# Nanobody mutations at the surface of a PemK/MazF family toxin

The surface this nanobody covers lies where strands, loops and a helix of its target meet, and it combines a hydrophobic patch with a polar edge. The target is a type II toxin-antitoxin system PemK/MazF family toxin from Enterobacterales. All structures and binding outcomes here are model predictions, not experimental measurements.

Target sequence: MTASANQDTSFTPFFPLATPGSIVWTAFHQLAGVPSKYRPALVIANDPESHAVILAYGTSSTKKVFPGEFIIPKSDPDWAMTGLEVDTKFDLGNTVQLHYTSQWFARAPAPKTKIPQPTNPVMGNLTPQAYKDVAVASTQIKK

Starting nanobody: QVQLQESGGGLVQPGGSLRLSCAASGTSFNSFVMGWYRQAPGKERELVASIVGEDYTTYAESVEGRFTISRDNVKNTLYLQMNSLKPEDTAMYYCRDFARKSWGQGTQVTVSS

This is the structural model for those sequences.
Amino acid sequence: MTASANQDTSFTPFFPLATPGSIVWTAFHQLAGVPSKYRPALVIANDPESHAVILAYGTSSTKKVFPGEFIIPKSDPDWAMTGLEVDTKFDLGNTVQLHYTSQWFARAPAPKTKIPQPTNPVMGNLTPQAYKDVAVASTQIKK
Amino acid sequence: QVQLQESGGGLVQPGGSLRLSCAASGTSFNSFVMGWYRQAPGKERELVASIVGEDYTTYAESVEGRFTISRDNVKNTLYLQMNSLKPEDTAMYYCRDFARKSWGQGTQVTVSS
């Protein structure tokens, strides 16, 4: 274990800690220690002791759905609660744990015109149909 | 660190019932997807049931109608109620936290006359 190398001494934490089922605005890359290439991600667990979340990144590449994946489509009747802008696929078999700080997260983008930008990374939540799709996808995860 | 401990296994006659429990320790029971798997001797581990949130459940075809998965987030416990047990249900049963990719130690269920 590296001692102080894991301390987030220069990063701003976000509060409250996102809960499972939240969709959050999350950096996909770090370029020279600067977070970049933000995308939606689905929170599937959190860890209050380390102030971290476990999540699956979203992708707009939706032509194929492999085992363990599911899509939230714009046709979902509850689409407005997601904060998404395009059909988005998530892979429950490919997750990461990230500290819930400015190292990996940013305030969610403003949802639409004339609505203030959120003060935290949460952009939305799973829909009732997406909960069912998660249940199906979870049965397909290889170890 | 989250540790999972299964309990409630044992020897039971065909047609009997058992209730398995899986307790989480270390951190809160705040994972979105939990599940029960089983592994019979010489076979691969297979999914038995899963639960998303509190009430979206799925079951393997071989156990549907006989087994019920549930969870209690206040007690940090996952349950598997197993009714109408058959010799084919004999296996080591494991609790799984999908988000953390962690397993319990397992609890043995043996269905034999």

Numbering is sequential along each chain and follows no antibody scheme. Initially, binder F32 in CDR1 lies against target P20, G21, I44, L126, Y131 and V134, and forms a backbone-to-backbone hydrogen bond with I44. Binder N30 and R100 hydrogen-bond to target N46, while CDR2 rests along the target helix bearing Y131 and T139.

## 1. Positions 26, 32, 52 and 100

The first variant combines G to H at position 26, F to I at 32, V to L at 52 and R to S at 100. Predicted binding is much weaker. Binder I32 misses target G21 and L126, and the short S100 in CDR3 loses arginine's hydrogen bond to the target N46 backbone. These losses plausibly outweigh the new contacts of binder H26 with target E49 and binder L52 with target Y131.

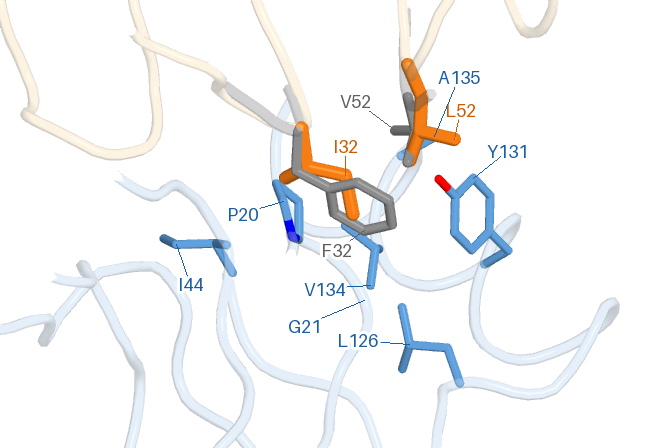
F to I at 32 and V to L at 52 near target I44, Y131 and V134, with old side chains gray, new ones orange and target residues blue. Dashes in these pictures mark polar contacts in a single prediction; the discussion ignores those that don't recur across predictions.

## 2. Positions 27 and 30

With T to E at position 27 and N to T at 30, both in CDR1, predicted binding weakens. Binder T30 touches target P20 but gives up asparagine's hydrogen bonds to N46. Binder E27 brings negative charge near target D47 and E49, so repulsion may also contribute.

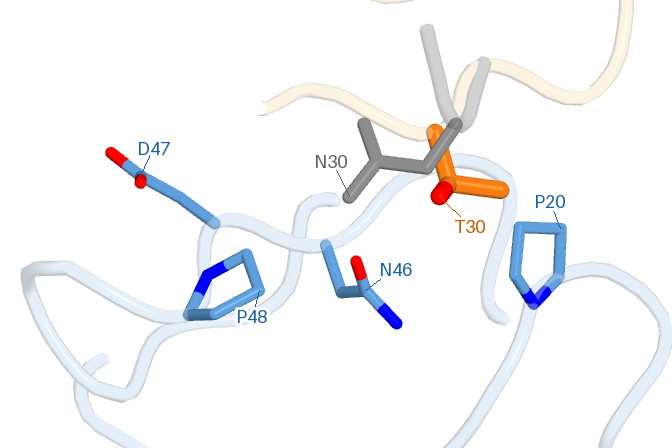
N to T at 30, with target P20 and N46.

## 3. Positions 32 and 56

Mutating F to N at position 32 and Y to L at 56 leaves predicted binding far weaker. No reliable complex emerges, so the new contacts are unknown. Asparagine probably suits the hydrophobic patch poorly, and leucine removes the CDR2 ring that lay against target Y131 and K132.

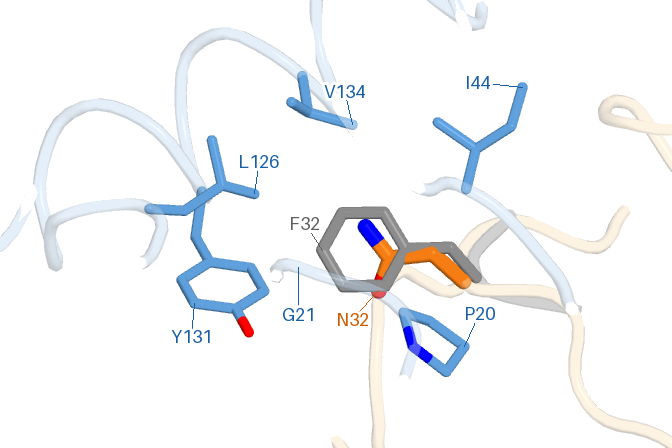
F to N at 32, among target P20, I44, L126 and V134.

## 4. Positions 30, 32, 52 and 56

This variant carries N to D at position 30, F to M at 32, V to Y at 52 and Y to A at 56. Predicted binding falls sharply, and the nanobody's placement is uncertain. Aspartate lacks asparagine's hydrogen-bond-donating amide, and tyrosine may crowd target V134 and A135, but the four effects cannot be separated.

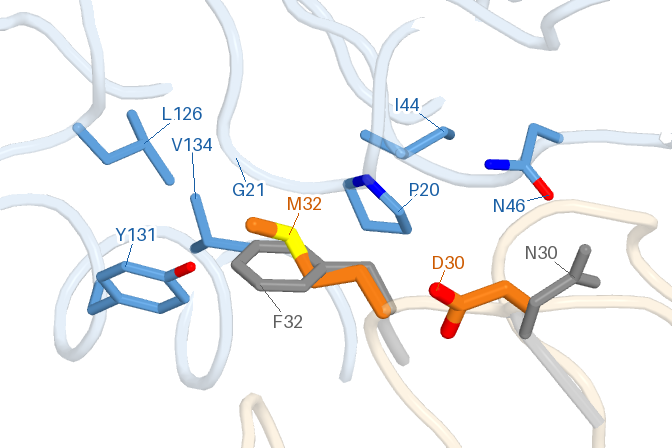
F to M at 32 and N to D at 30, near target I44 and N46.

## 5. Positions 26, 30, 32 and 58

G to A at position 26, N to R at 30, F to Y at 32 and T to S at 58 together give much weaker predicted binding. There is no dependable structure to inspect. Arginine may be too long to reproduce the bonds to target N46, and tyrosine could bury a hydroxyl in nonpolar surroundings.

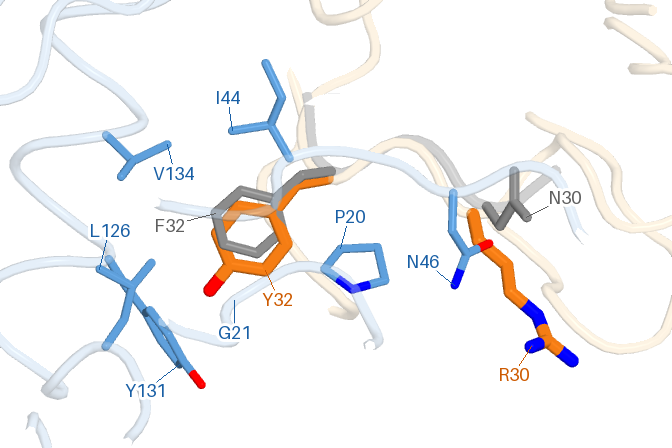
F to Y at 32 and N to R at 30, with target I44, N46 and L126.

## 6. Positions 30, 52, 58 and 99

Here the mutations are N to F at position 30, V to L at 52, T to Y at 58 and A to L at 99. Binding is predicted to be far weaker, with no trustworthy arrangement of the chains. Every replacement is larger, so crowding is plausible, for example where binder A99 met target I44 and I54. Phenylalanine also cannot form side-chain hydrogen bonds with target N46.

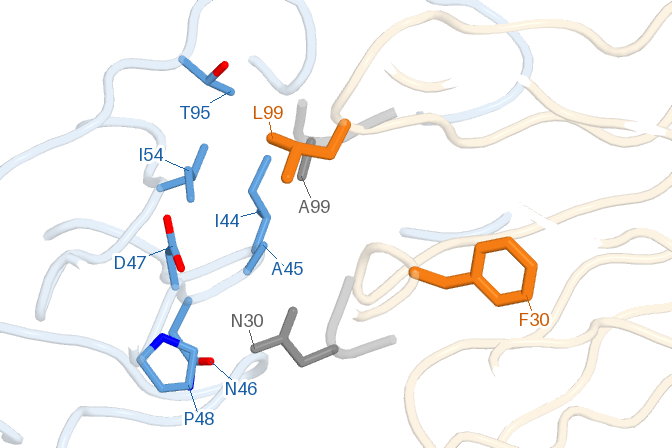
A to L at 99 and N to F at 30, beside target I44, N46 and I54.

## 7. Positions 27, 52, 56 and 98

Combining T to L at position 27, V to M at 52, Y to F at 56 and F to H at 98 weakens predicted binding. Binder M52 reaches target Y131, while binder F56 trades Y131 for A135. Binder H98 hydrogen-bonds to the target S138 backbone but leaves I141, and binder A99 loses target I54. With gains and losses so mixed, the contacts offer no clear explanation.

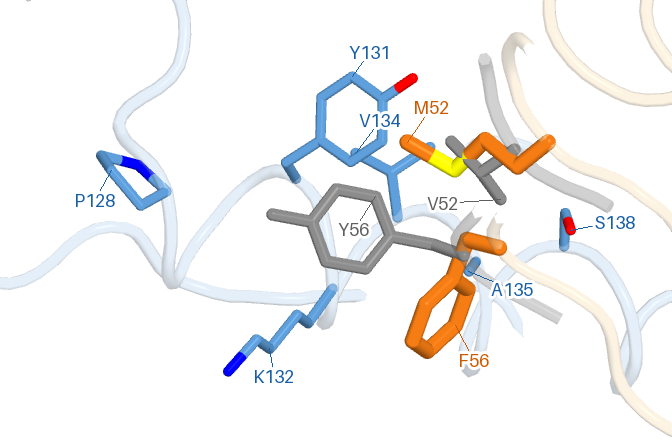
V to M at 52 and Y to F at 56, along target Y131, K132 and A135.

## 8. Positions 31 and 98

After S to L at position 31 and F to T at 98, predicted binding is essentially unchanged, and the starting design is retained. Binder L31 has no lasting contact, and T98 only grazes target I141, where phenylalanine touched both S138 and I141. That ring therefore seems dispensable here. Binder F32 also loses its backbone bond to target I44, without an evident net cost.

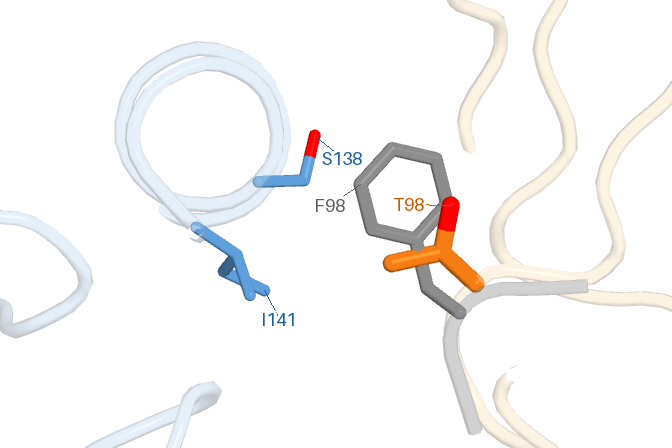
F to T at 98, with target S138 and I141.

## 9. Positions 27 and 56

Changing T to G at position 27 and Y to R at 56 makes predicted binding much weaker. The complex cannot be modelled with confidence. Arginine could bring positive charge near target K132, where tyrosine offered a neutral ring, and glycine may loosen CDR1.

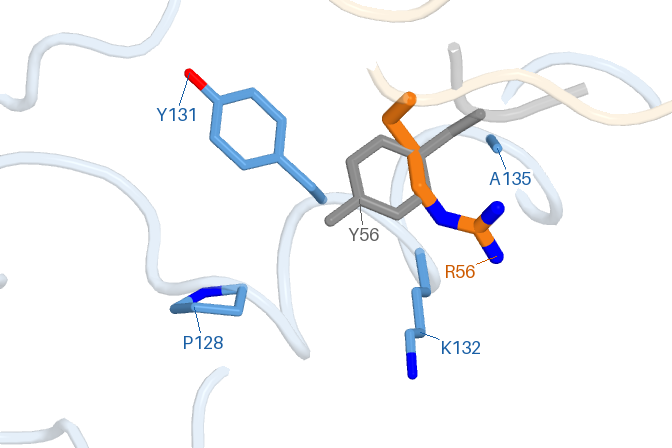
Y to R at 56, near target Y131 and K132.

## 10. Positions 32 and 58

With F to L at position 32 and T to D at 58, predicted binding is stronger, and this variant becomes the best design so far. Binder L32 keeps the backbone bond to target I44 and all of phenylalanine's neighbors except G21, suggesting that the patch does not require a ring. Binder D58 loses touch with target T139, while binder V33 gains target S138 and binder V52 gains target Y131. The nanobody may sit better against the helix, although neither mutation can be credited alone.

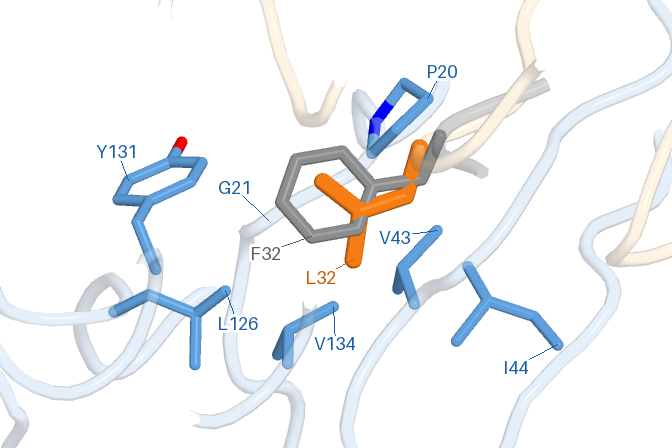
F to L at 32, among target P20, I44, L126, Y131 and V134.

## 11. Positions 27 and 100

On this new background, T to E at position 27 and R to N at 100 yield weaker predicted binding. Binder E27 again approaches a like charge, target E49. Binder N100 merely brushes target I54 and is apparently too short to replace arginine's bond to the N46 backbone.

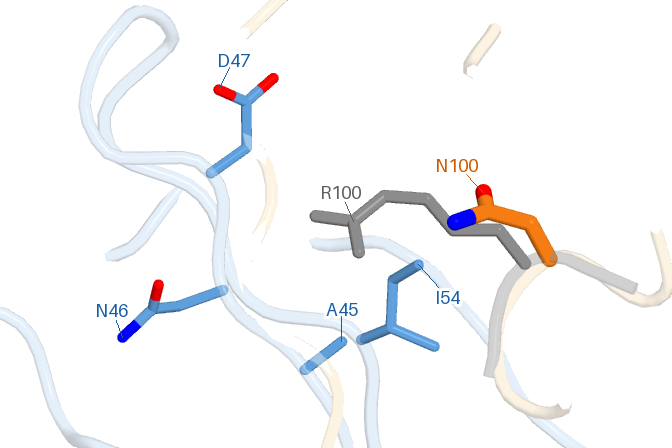
R to N at 100, with target N46 and I54.

## 12. Positions 31 and 32

Predicted binding with S to D at position 31 and L to N at 32 is far weaker. No convincing bound structure is obtained. Asparagine resembles leucine in size, so its polarity is a likely liability against target I44, L126 and V134, though the added charge at binder position 31 may contribute.

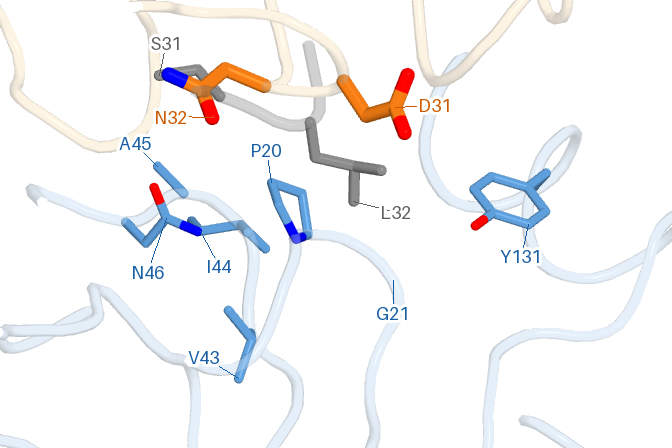
L to N at 32 and S to D at 31, near target P20, I44 and A45.

## 13. Positions 31 and 100

S to M at position 31 is paired with R to S at 100, and predicted binding drops steeply. Binder M31 skims target P20, I44 and A45, just as serine did. The clearer change is at binder S100, which loses the bond to the target N46 backbone, again suggesting that arginine's reach matters.

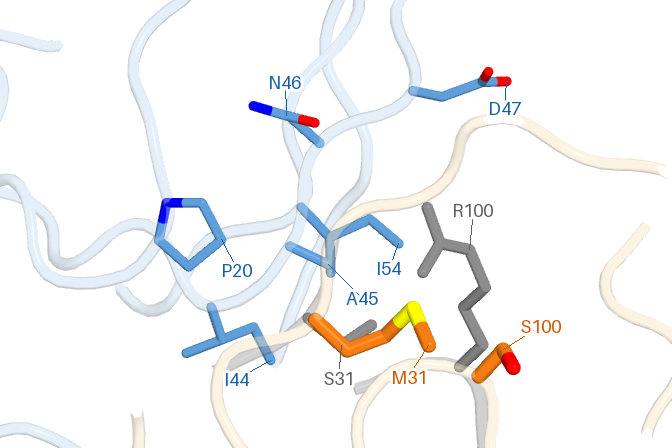
S to M at 31 and R to S at 100, beside target I44, A45 and N46.

## 14. Positions 32 and 53

The mutations L to W at position 32 and G to S at 53 produce much weaker predicted binding. Binder W32 keeps leucine's contacts and adds target G21, while binder S53, like glycine, scarcely meets target Y131. The contacts do not explain the decline, although a bulky indole or the loss of a flexible CDR2 glycine could introduce strain.

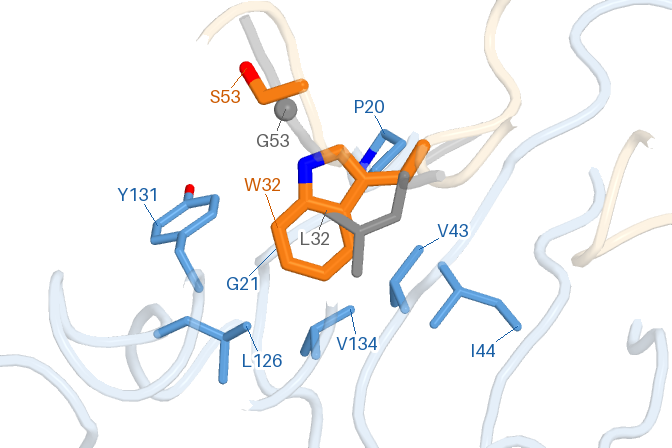
L to W at 32 and G to S at 53, with target G21, I44 and Y131.

## 15. Positions 34 and 96

M to L at position 34 and R to S at 96 strengthen predicted binding, and both are carried forward. Neither new side chain holds a steady contact with the target, and arginine's bond to the target K143 backbone disappears. Binder F98, however, gains contacts with target L92 and I141, so the benefit may come indirectly from a repositioned CDR3.

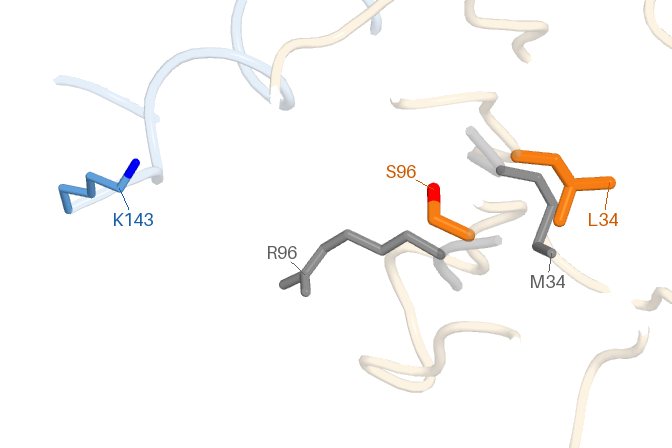
R to S at 96 and M to L at 34, with target K143.

## 16. Positions 28, 55, 96 and 101

This variant introduces S to T at position 28, D to S at 55, S back to R at 96 and K to F at 101. Predicted binding is stronger, making it the best design so far. Binder F101 rests against target G93, I141 and K143, where lysine had no stable contact, as binder F98 leaves target L92 and I141. Binder R96 restores its bond to the target K143 backbone, while binder T28 and S55 make little or no contact. The new ring is a plausible contributor, but its effect is not isolated.

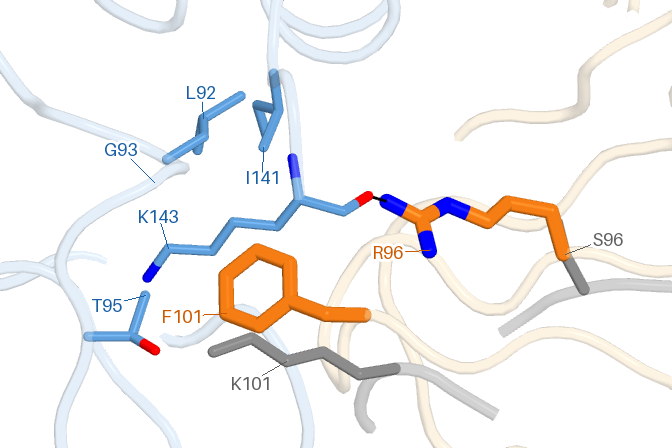
K to F at 101 and S to R at 96, near target G93, I141 and K143.

## 17. Positions 31 and 101

With S to R at position 31 and F to M at 101, predicted binding becomes much weaker. Binder M101 keeps target G93 and I141 but loses K143. Binder R31 presses against target A45, and binder R100 loses its bond to neighboring target N46. Disturbance of this polar edge may matter as much as the missing ring.

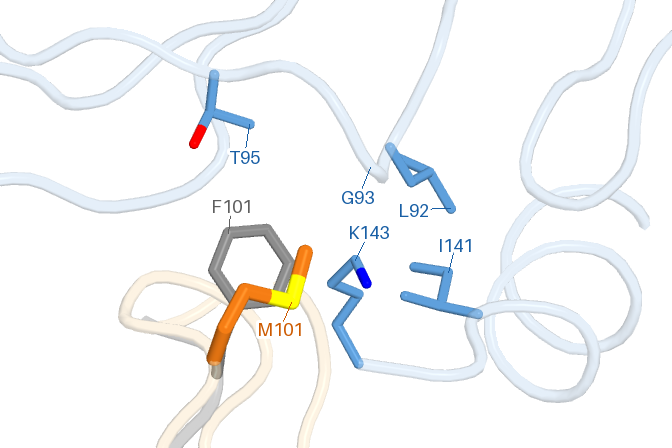
F to M at 101, with target G93, I141 and K143.

## What the predictions favor

Variant 16 is the best design overall, with a confidently modelled interface and much stronger predicted binding than the start. It differs from the start by T28, L32, L34, S55, D58 and F101.

Final nanobody: QVQLQESGGGLVQPGGSLRLSCAASGTTFNSLVLGWYRQAPGKERELVASIVGESYTDYAESVEGRFTISRDNVKNTLYLQMNSLKPEDTAMYYCRDFARFSWGQGTQVTVSS

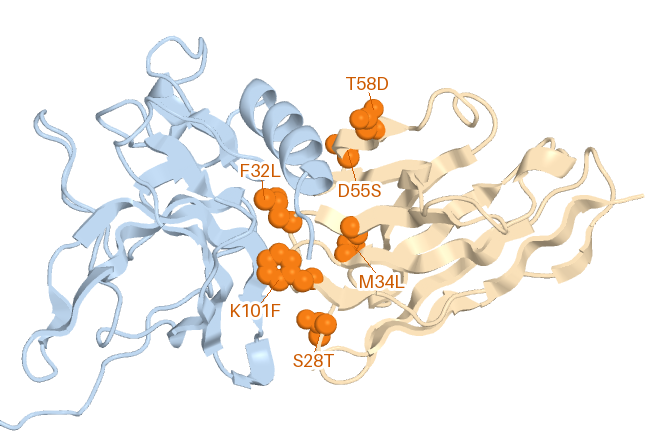
The whole final complex, with the target pale blue, the binder pale orange and side chains that differ from the start as orange spheres.

The predictions favor a hydrophobic residue at binder position 32 against target P20, I44, L126 and V134. Leucine appears in the best designs and phenylalanine is accommodated, whereas every variant with I, M, N, Y or W there fares poorly. At the polar edge, they favor binder N30 and R100, both hydrogen-bonded to target N46. Binder V52 and Y56 cover the target helix, the small A99 meets target I44, and F101 extends the interface to target G93, I141 and K143. Binder positions 96 and 98 seem more tolerant.

The changes to avoid are negative charge at binder position 27 near target E49, a polar residue at 32, replacement of N30 or Y56, and a short side chain at 100. Because every variant combines mutations, these preferences remain inferences.